Target, the large ribosomal subunit protein uL30 from Borreliaceae: MENNRKIISKNNINVQVFLVRSLIGKLNKKVKVLKALGLNKIGDKKVHFLNESIKGMLNETINMILLSEVM

Starting nanobody (VHH): EVQLVESGGRLVRTGGSLRLSCAASGYTSSLWYMGWFRQAPGKEREVVAAIDSSSGSTWYADSVKGRFTISRDNAKNTVYLQMNSLKPEDTAVYYCARQILYFTGSSPEVFESYWGQGTQVTVSS

Residues are numbered sequentially along each chain, without an antibody numbering scheme. The site spans target strand residues F18, G43, K45 and I65 to L67, loop residues V20, R21, I42, I62 and N63, and the helical stretch N3 to R5.

In the starting design, framework residues F37 and W115 cover the target's hydrophobic F18 and L66, while binder W59 lies against target I42 and G43. Salt bridges join binder E44 to target K45 and binder D52 to target R21. CDR3 adds hydrogen bonds through Q99 and S113. All structures and outcomes here are computer predictions, with nothing measured at the bench.

## Candidate 1: V110F, F111S, E112G

Three consecutive CDR3 residues change. F111 rests against target N63, while V110 and E112 only graze target R5 and N3, respectively. This candidate is much less likely to bind, by the model, and the start remains the working design. No reliable bound structure emerges, so contacts cannot show which mutation is responsible.

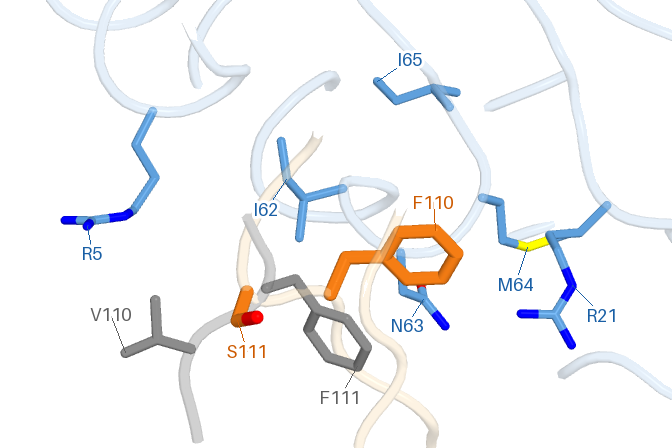
V110F and F111S overlaid on the earlier pose near target R5, I62 and N63, with old side chains gray, new ones orange and target residues blue. Here and below, any dashes link polar atoms that lie close in one sampled model; the text follows the consensus of the predictions, so the two can differ.

## Candidate 2: V110F, F111S

The same mutations near target R5 and N63 return, this time with binder E112 intact. The pair is predicted to be harmless but no help, and is not kept.

S111 stays against target N63 and hydrogen bonds to the I62 backbone, while F110 makes no lasting contact. Binder Q99 gains a hold on target N63, but binder D52 loses its salt bridge, so gains and losses may cancel. Comparison with candidate 1 marks E112G as the predicted harm in this background, perhaps because glycine removes a charge or loosens the loop.

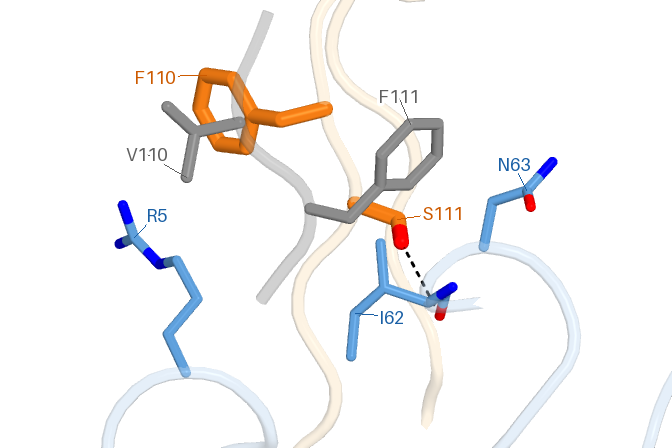
F111S and V110F beside target R5, I62 and N63.

## Candidate 3: L31D, V110F

L31, a CDR1 residue with no stable target contact, becomes acidic, and V110, at the edge of target R5, becomes aromatic. Predicted binding is essentially unchanged, and the working design stands. D31 finds no partner and F110 still only brushes R5. Binder Y95 and W115 pick up target M1, to no evident benefit.

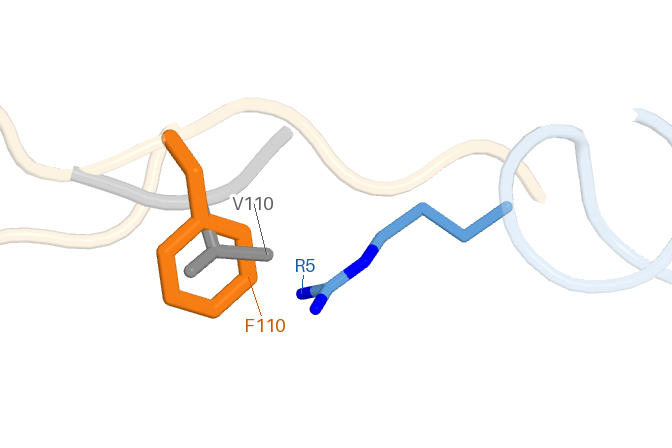
V110F next to target R5.

## Candidate 4: W32Q, Y33V, V110Y

CDR1 gives up two aromatic rings and CDR3 gains one. Y33 lies on target V20 and R21, W32 has no persistent contact, and V110 skims target R5. The result is expected to be a weaker binder, and its placement is uncertain. Valine may cover the target loop less well than tyrosine, though the other mutations could contribute.

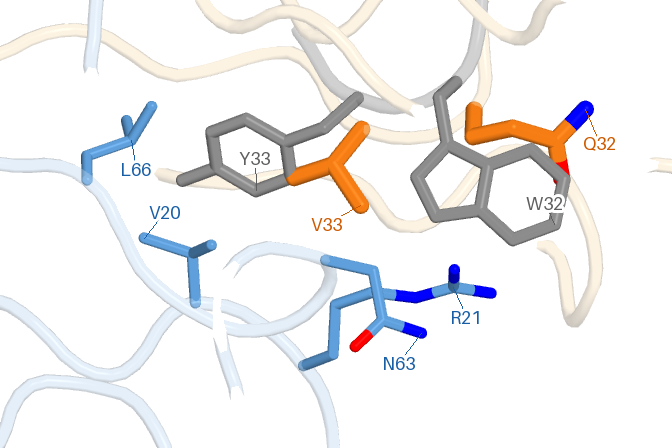
Y33V and W32Q with target V20, R21, N63 and L66.

## Candidate 5: V110F, F111T, S113I

These mutations replace V110 near target R5, F111 against target N63, and S113, which hydrogen bonds to target N4. Together they are predicted to weaken binding, and no dependable pose is found. Isoleucine has no hydroxyl to offer N4, which is one plausible cause.

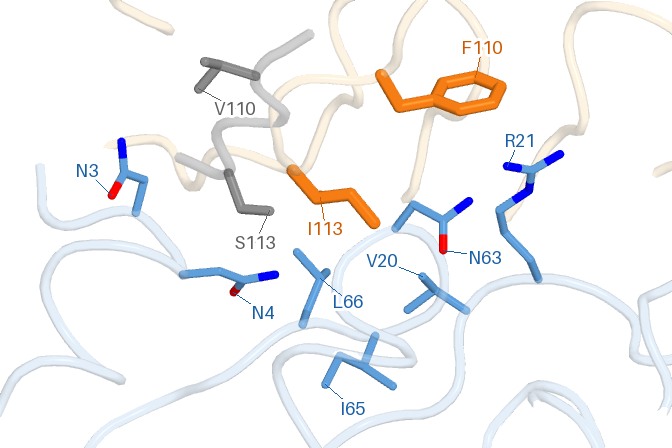
S113I and V110F among target N3, N4, N63 and L66.

## Candidate 6: Q99L, E112K, S113I

Q99 hydrogen bonds to the target backbone at I62 and I65 and leans on L66. It becomes leucine, while E112 near target N3 reverses charge and S113 at target N4 turns hydrophobic. The set is predicted to be very harmful. The model cannot place the binder with confidence, but removing two hydrogen-bonding side chains probably leaves CDR3 poorly anchored.

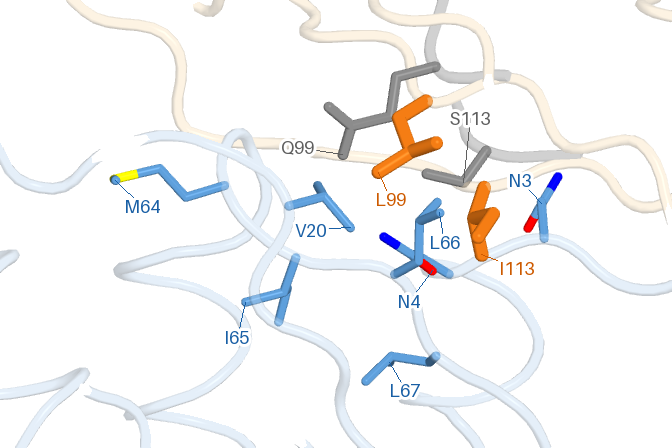
Q99L and S113I overlaid on the earlier pose, near target N4, I65 and L66.

## Candidate 7: L31D, V110F, F111S

This candidate combines the mutations of candidates 2 and 3. L31 has no regular partner, V110 grazes target R5, and F111 sits on target N63. The combination is expected to be a much stronger binder and becomes the working design.

D31 now forms a salt bridge with target R21, and S111 hydrogen bonds to target N63, while F110 stays peripheral. Binder Q99 leaves target L66 and gains a hydrogen bond to R21, and binder R45 bonds to target Q16 and S68. Neither L31D nor F111S helps with V110F alone, so they appear to cooperate, perhaps by securing the target's R21 and N63 loops at once.

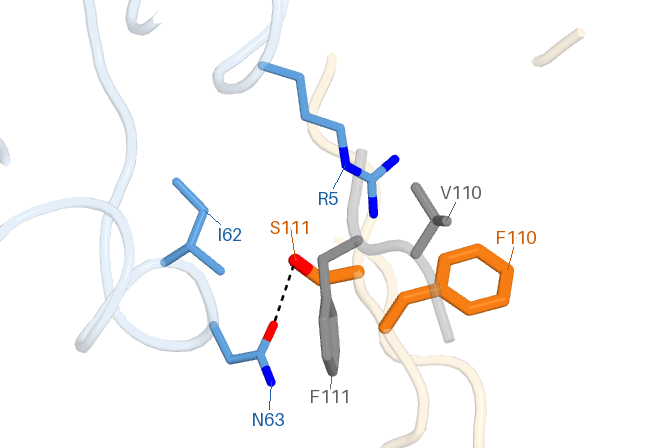
F111S and V110F facing target R5, I62 and N63.

## Candidate 8: D52Y, Q99L, S113K

In the new working design, D52 lightly touches target R21, Q99 bonds to R21 and the target backbone at I62, N63 and I65, and S113 bonds to target N4. Replacing all three is predicted to weaken binding sharply, leaving no trustworthy pose. Leucine cannot reproduce glutamine's side-chain bonds, and the larger tyrosine and lysine may crowd the site.

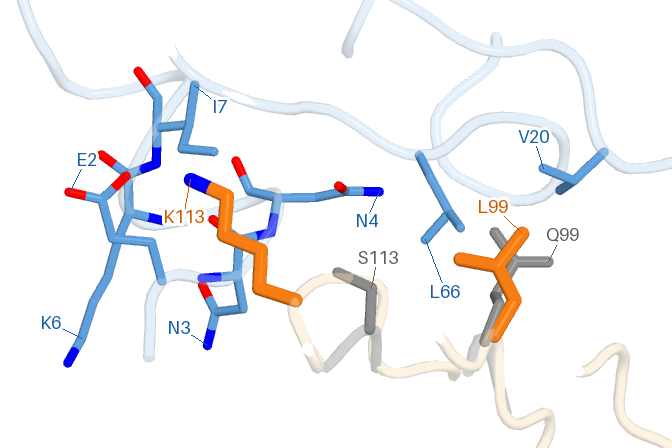
Q99L and S113K overlaid on the earlier pose, with target E2, N4, V20 and L66.

## Candidate 9: W32D, F110Y

Two residues at the rim change: W32 just reaches target R21, and F110 brushes target R5 and N63. By the model, this candidate is much more likely to bind, and both mutations enter the working design.

D32 has no stable contact and Y110 remains marginal, so their own contacts do not explain the gain. Nearby, binder E112 settles against target E2 and binder S113 hydrogen bonds to it, while binder R45 loses its bond to target S68. The effect may be indirect, through loop shape or added negative charge near target R21, and neither mutation can be credited alone.

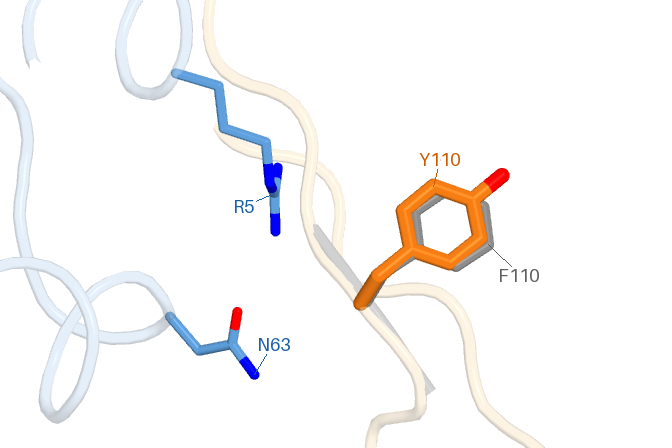
F110Y beside target R5 and N63.

## Candidate 10: Y33I, Q99H, Y114I

Y33 now covers target V20 and L66, Q99 links target R21 with the I62 to I65 backbone, and Y114 rests on target E2. Mutating them is predicted to be very harmful.

I33 contacts target R21 instead, and I114 loses touch with the target. H99 keeps bonds to target R21 and I62 but lacks those to N63 and I65. The ring probably cannot match glutamine's geometry, and the lost tyrosine surfaces may add to the cost.

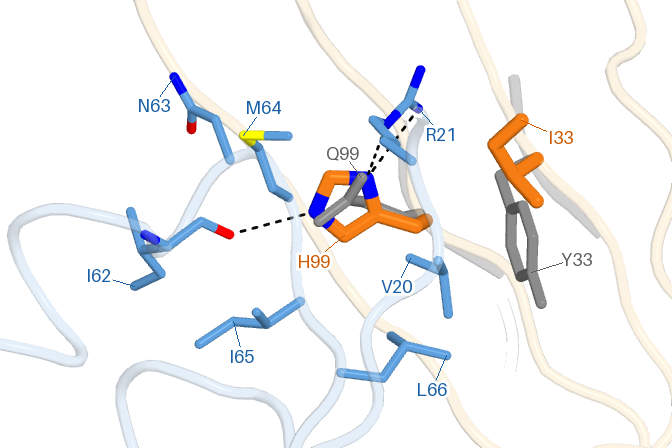
Q99H and Y33I with target V20, R21, I62, N63 and L66.

## Candidate 11: Y33M, E112N

Methionine replaces the ring over target V20 and L66, and asparagine replaces the glutamate against target E2. The candidate is expected to be a much weaker binder.

M33 keeps both partners and N112 hydrogen bonds to target N3. However, binder S111 lets go of target N63, and the backbone of binder S113 loses its bond to E2. A disturbed CDR3 may be the cause, though either mutation could be behind it.

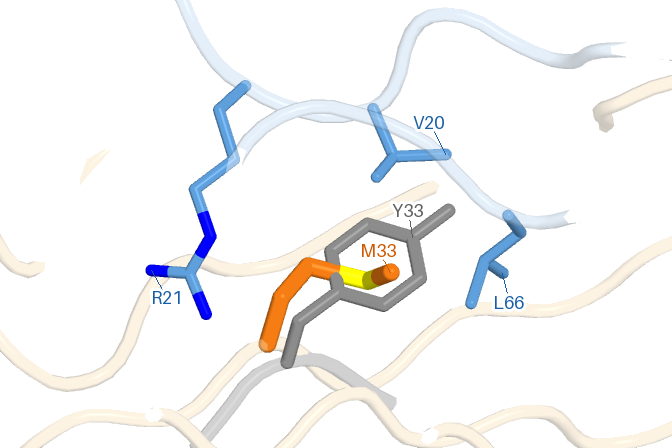
Y33M near target V20, R21 and L66.

## Candidate 12: W59I, Q99Y, S113Y

W59 spans target I42 and G43, Q99 bonds to target R21 and the I62 to I65 stretch, and S113 bonds along target E2 to N4. Their replacement makes binding far less likely, by the model.

I59 reaches only I42, and Y99 holds only target N63. Y113 lies against target N4, V20 and L66 without serine's hydrogen bonds. Added aromatic surface seems a poor exchange for those polar contacts.

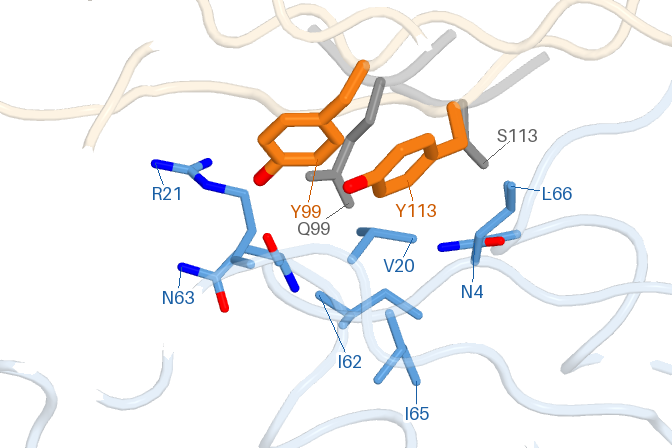
S113Y and Q99Y among target N4, V20, N63 and L66.

## Candidate 13: S113Q, Y114H

Both positions face the target's N-terminus, where S113 bonds to E2, N3 and N4 and Y114 leans on E2. The pair is predicted to weaken binding greatly.

Q113 extends to target L66 and L67, bonding to the E2 and L67 backbones, while H114 has no lasting partner. Binder S111 trades target R5 and N63 for N4. This suggests that even a polar side chain at 113 can displace the loop if it is too long, although Y114H may share the cost.

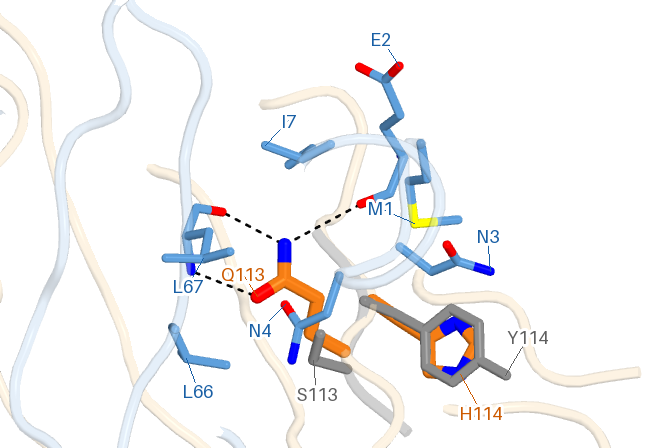
S113Q and Y114H with target E2, N3, N4, L66 and L67.

## Candidate 14: D31Q, Q99Y, E112S

Two acids become neutral: D31, paired with target R21, and E112, against target E2. Tyrosine takes Q99's place between the target's R21 and N63 loops. A much weaker binder is expected.

Q31 loses the salt bridge, while S112 still touches E2. Y99 bonds to the target backbone from I62 to M64 but merely rests against R21. Losing both polar links to that arginine is a likely reason.

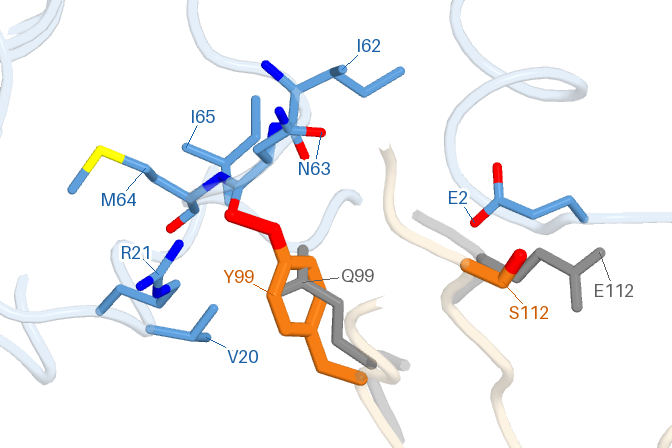
Q99Y and E112S beside target E2, R21 and I62 to I65.

## Candidate 15: D52S, Q99D

D52, in slight contact with target R21, loses its charge, while Q99, bonded to R21 and the target backbone, gains one. The exchange is predicted to be very harmful, and no convincing pose results. Aspartate is shorter than glutamine and its side chain cannot donate hydrogen bonds to backbone carbonyls, which may outweigh any attraction to R21.

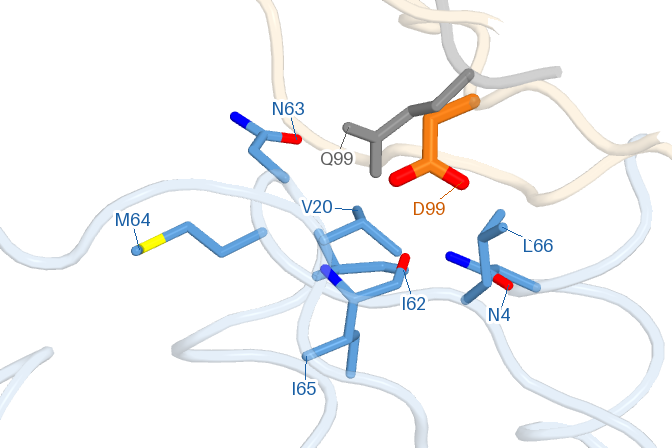
Q99D overlaid on the earlier pose, near target V20 and I62 to L66.

## Candidate 16: Q99D, S111F, E112N

Q99 and S111 both hydrogen bond to target N63, and E112 lies on target E2. With aspartate, the original phenylalanine and asparagine in their places, the model finds binding much less likely. The bound arrangement is unresolved, but a weakened polar hold on the N63 loop would fit.

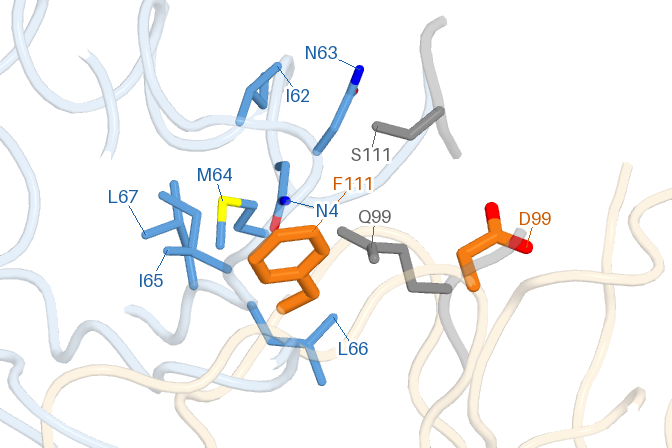
Q99D and S111F overlaid on the earlier pose, with target N4, I62, N63 and I65.

## Candidate 17: Q99L, L101I, S111T

All three positions meet target N63, Q99 and S111 through hydrogen bonds and L101 by lying against it and target R21. The mutations are predicted to weaken binding substantially.

L99 touches target N63, M64 and L66 without hydrogen bonds, and I101 only skims R21. T111 keeps its backbone bond to target R5 but loses the bond to N63. Roughly similar size apparently does not make up for the missing polar contacts.

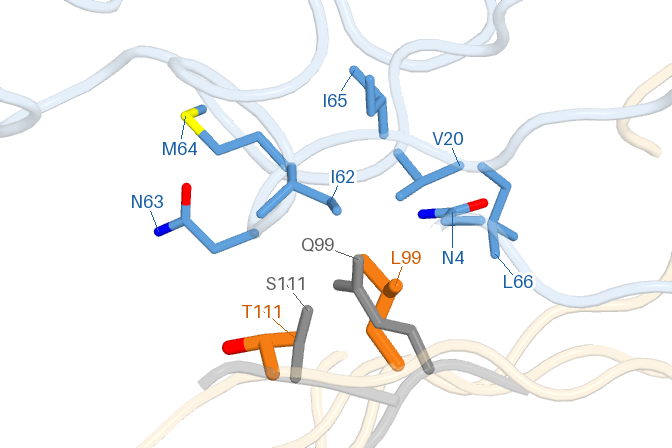
Q99L and S111T near target N63, M64 and L66.

## Candidate 18: S29Y, S111V, S113E

Three serines change. S29 has no regular target contact, S111 bonds to target R5 and N63, and S113 bonds along target E2 to N4. This candidate is expected to be a far weaker binder.

The nanobody shifts on the target. Y29 stays unengaged, V111 moves to target I62, and E113 bonds to N4 and touches target L66. Binder E112 and Y114 both leave E2, suggesting that the larger side chains unseat CDR3.

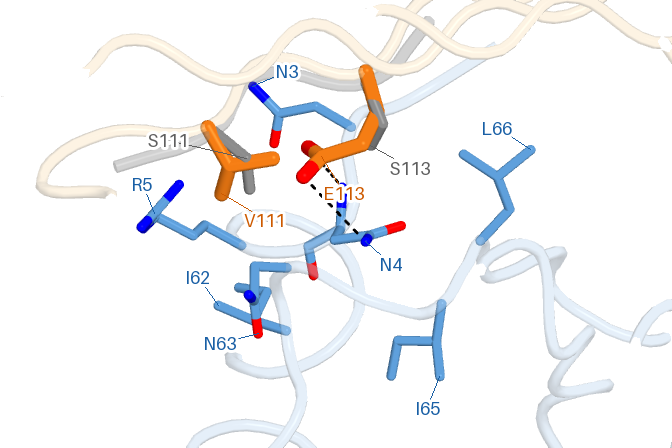
S113E and S111V with target N4, R5, I62, N63 and L66.

## The resulting design

Candidate 9 is the best overall. It carries L31D, W32D, V110Y and F111S relative to the start and is predicted to bind much more strongly, with a confidently modelled interface.

Final sequence: EVQLVESGGRLVRTGGSLRLSCAASGYTSSDDYMGWFRQAPGKEREVVAAIDSSSGSTWYADSVKGRFTISRDNAKNTVYLQMNSLKPEDTAVYYCARQILYFTGSSPEYSESYWGQGTQVTVSS

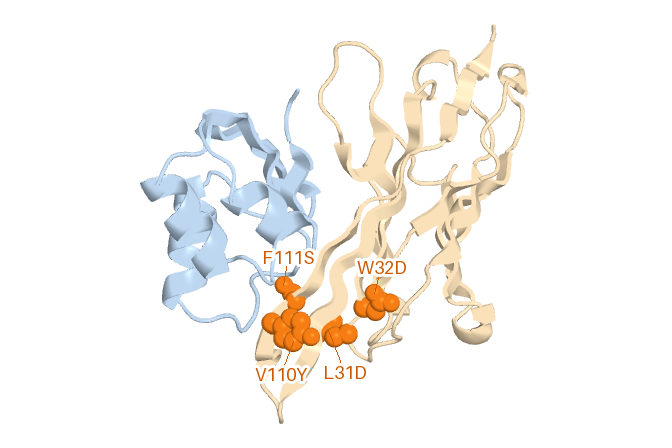
The whole final complex, with the target pale blue, the binder pale orange and side chains that differ from the start as orange spheres.

## What the target wants

The predictions favor aromatic cover for the target's hydrophobic surface: binder F37 and W115 over target F18 and L66, binder Y33 over target V20 and L66, and binder W59 over target I42 and G43.

Beside that patch, they favor closely fitted polar residues. Glutamine at binder position 99 ties target R21 to the I62 to I65 backbone. Aspartate at 31 pairs with target R21 and serine at 111 bonds to target N63, a benefit seen only when both are present. Serine at 113, flanked by E112 and Y114, follows the target's N-terminal segment. Binder D32 and Y110 are favored as a pair, despite little direct contact.

The predictions argue against replacing binder Q99, enlarging S113, removing the Y33 ring or giving up glutamate at 112. Every candidate that does so is expected to bind more weakly, though these mutations come in groups and only E112G is isolated by a direct comparison. In CDR3, the model favors keeping hydrogen bonds to the target backbone over adding bulk.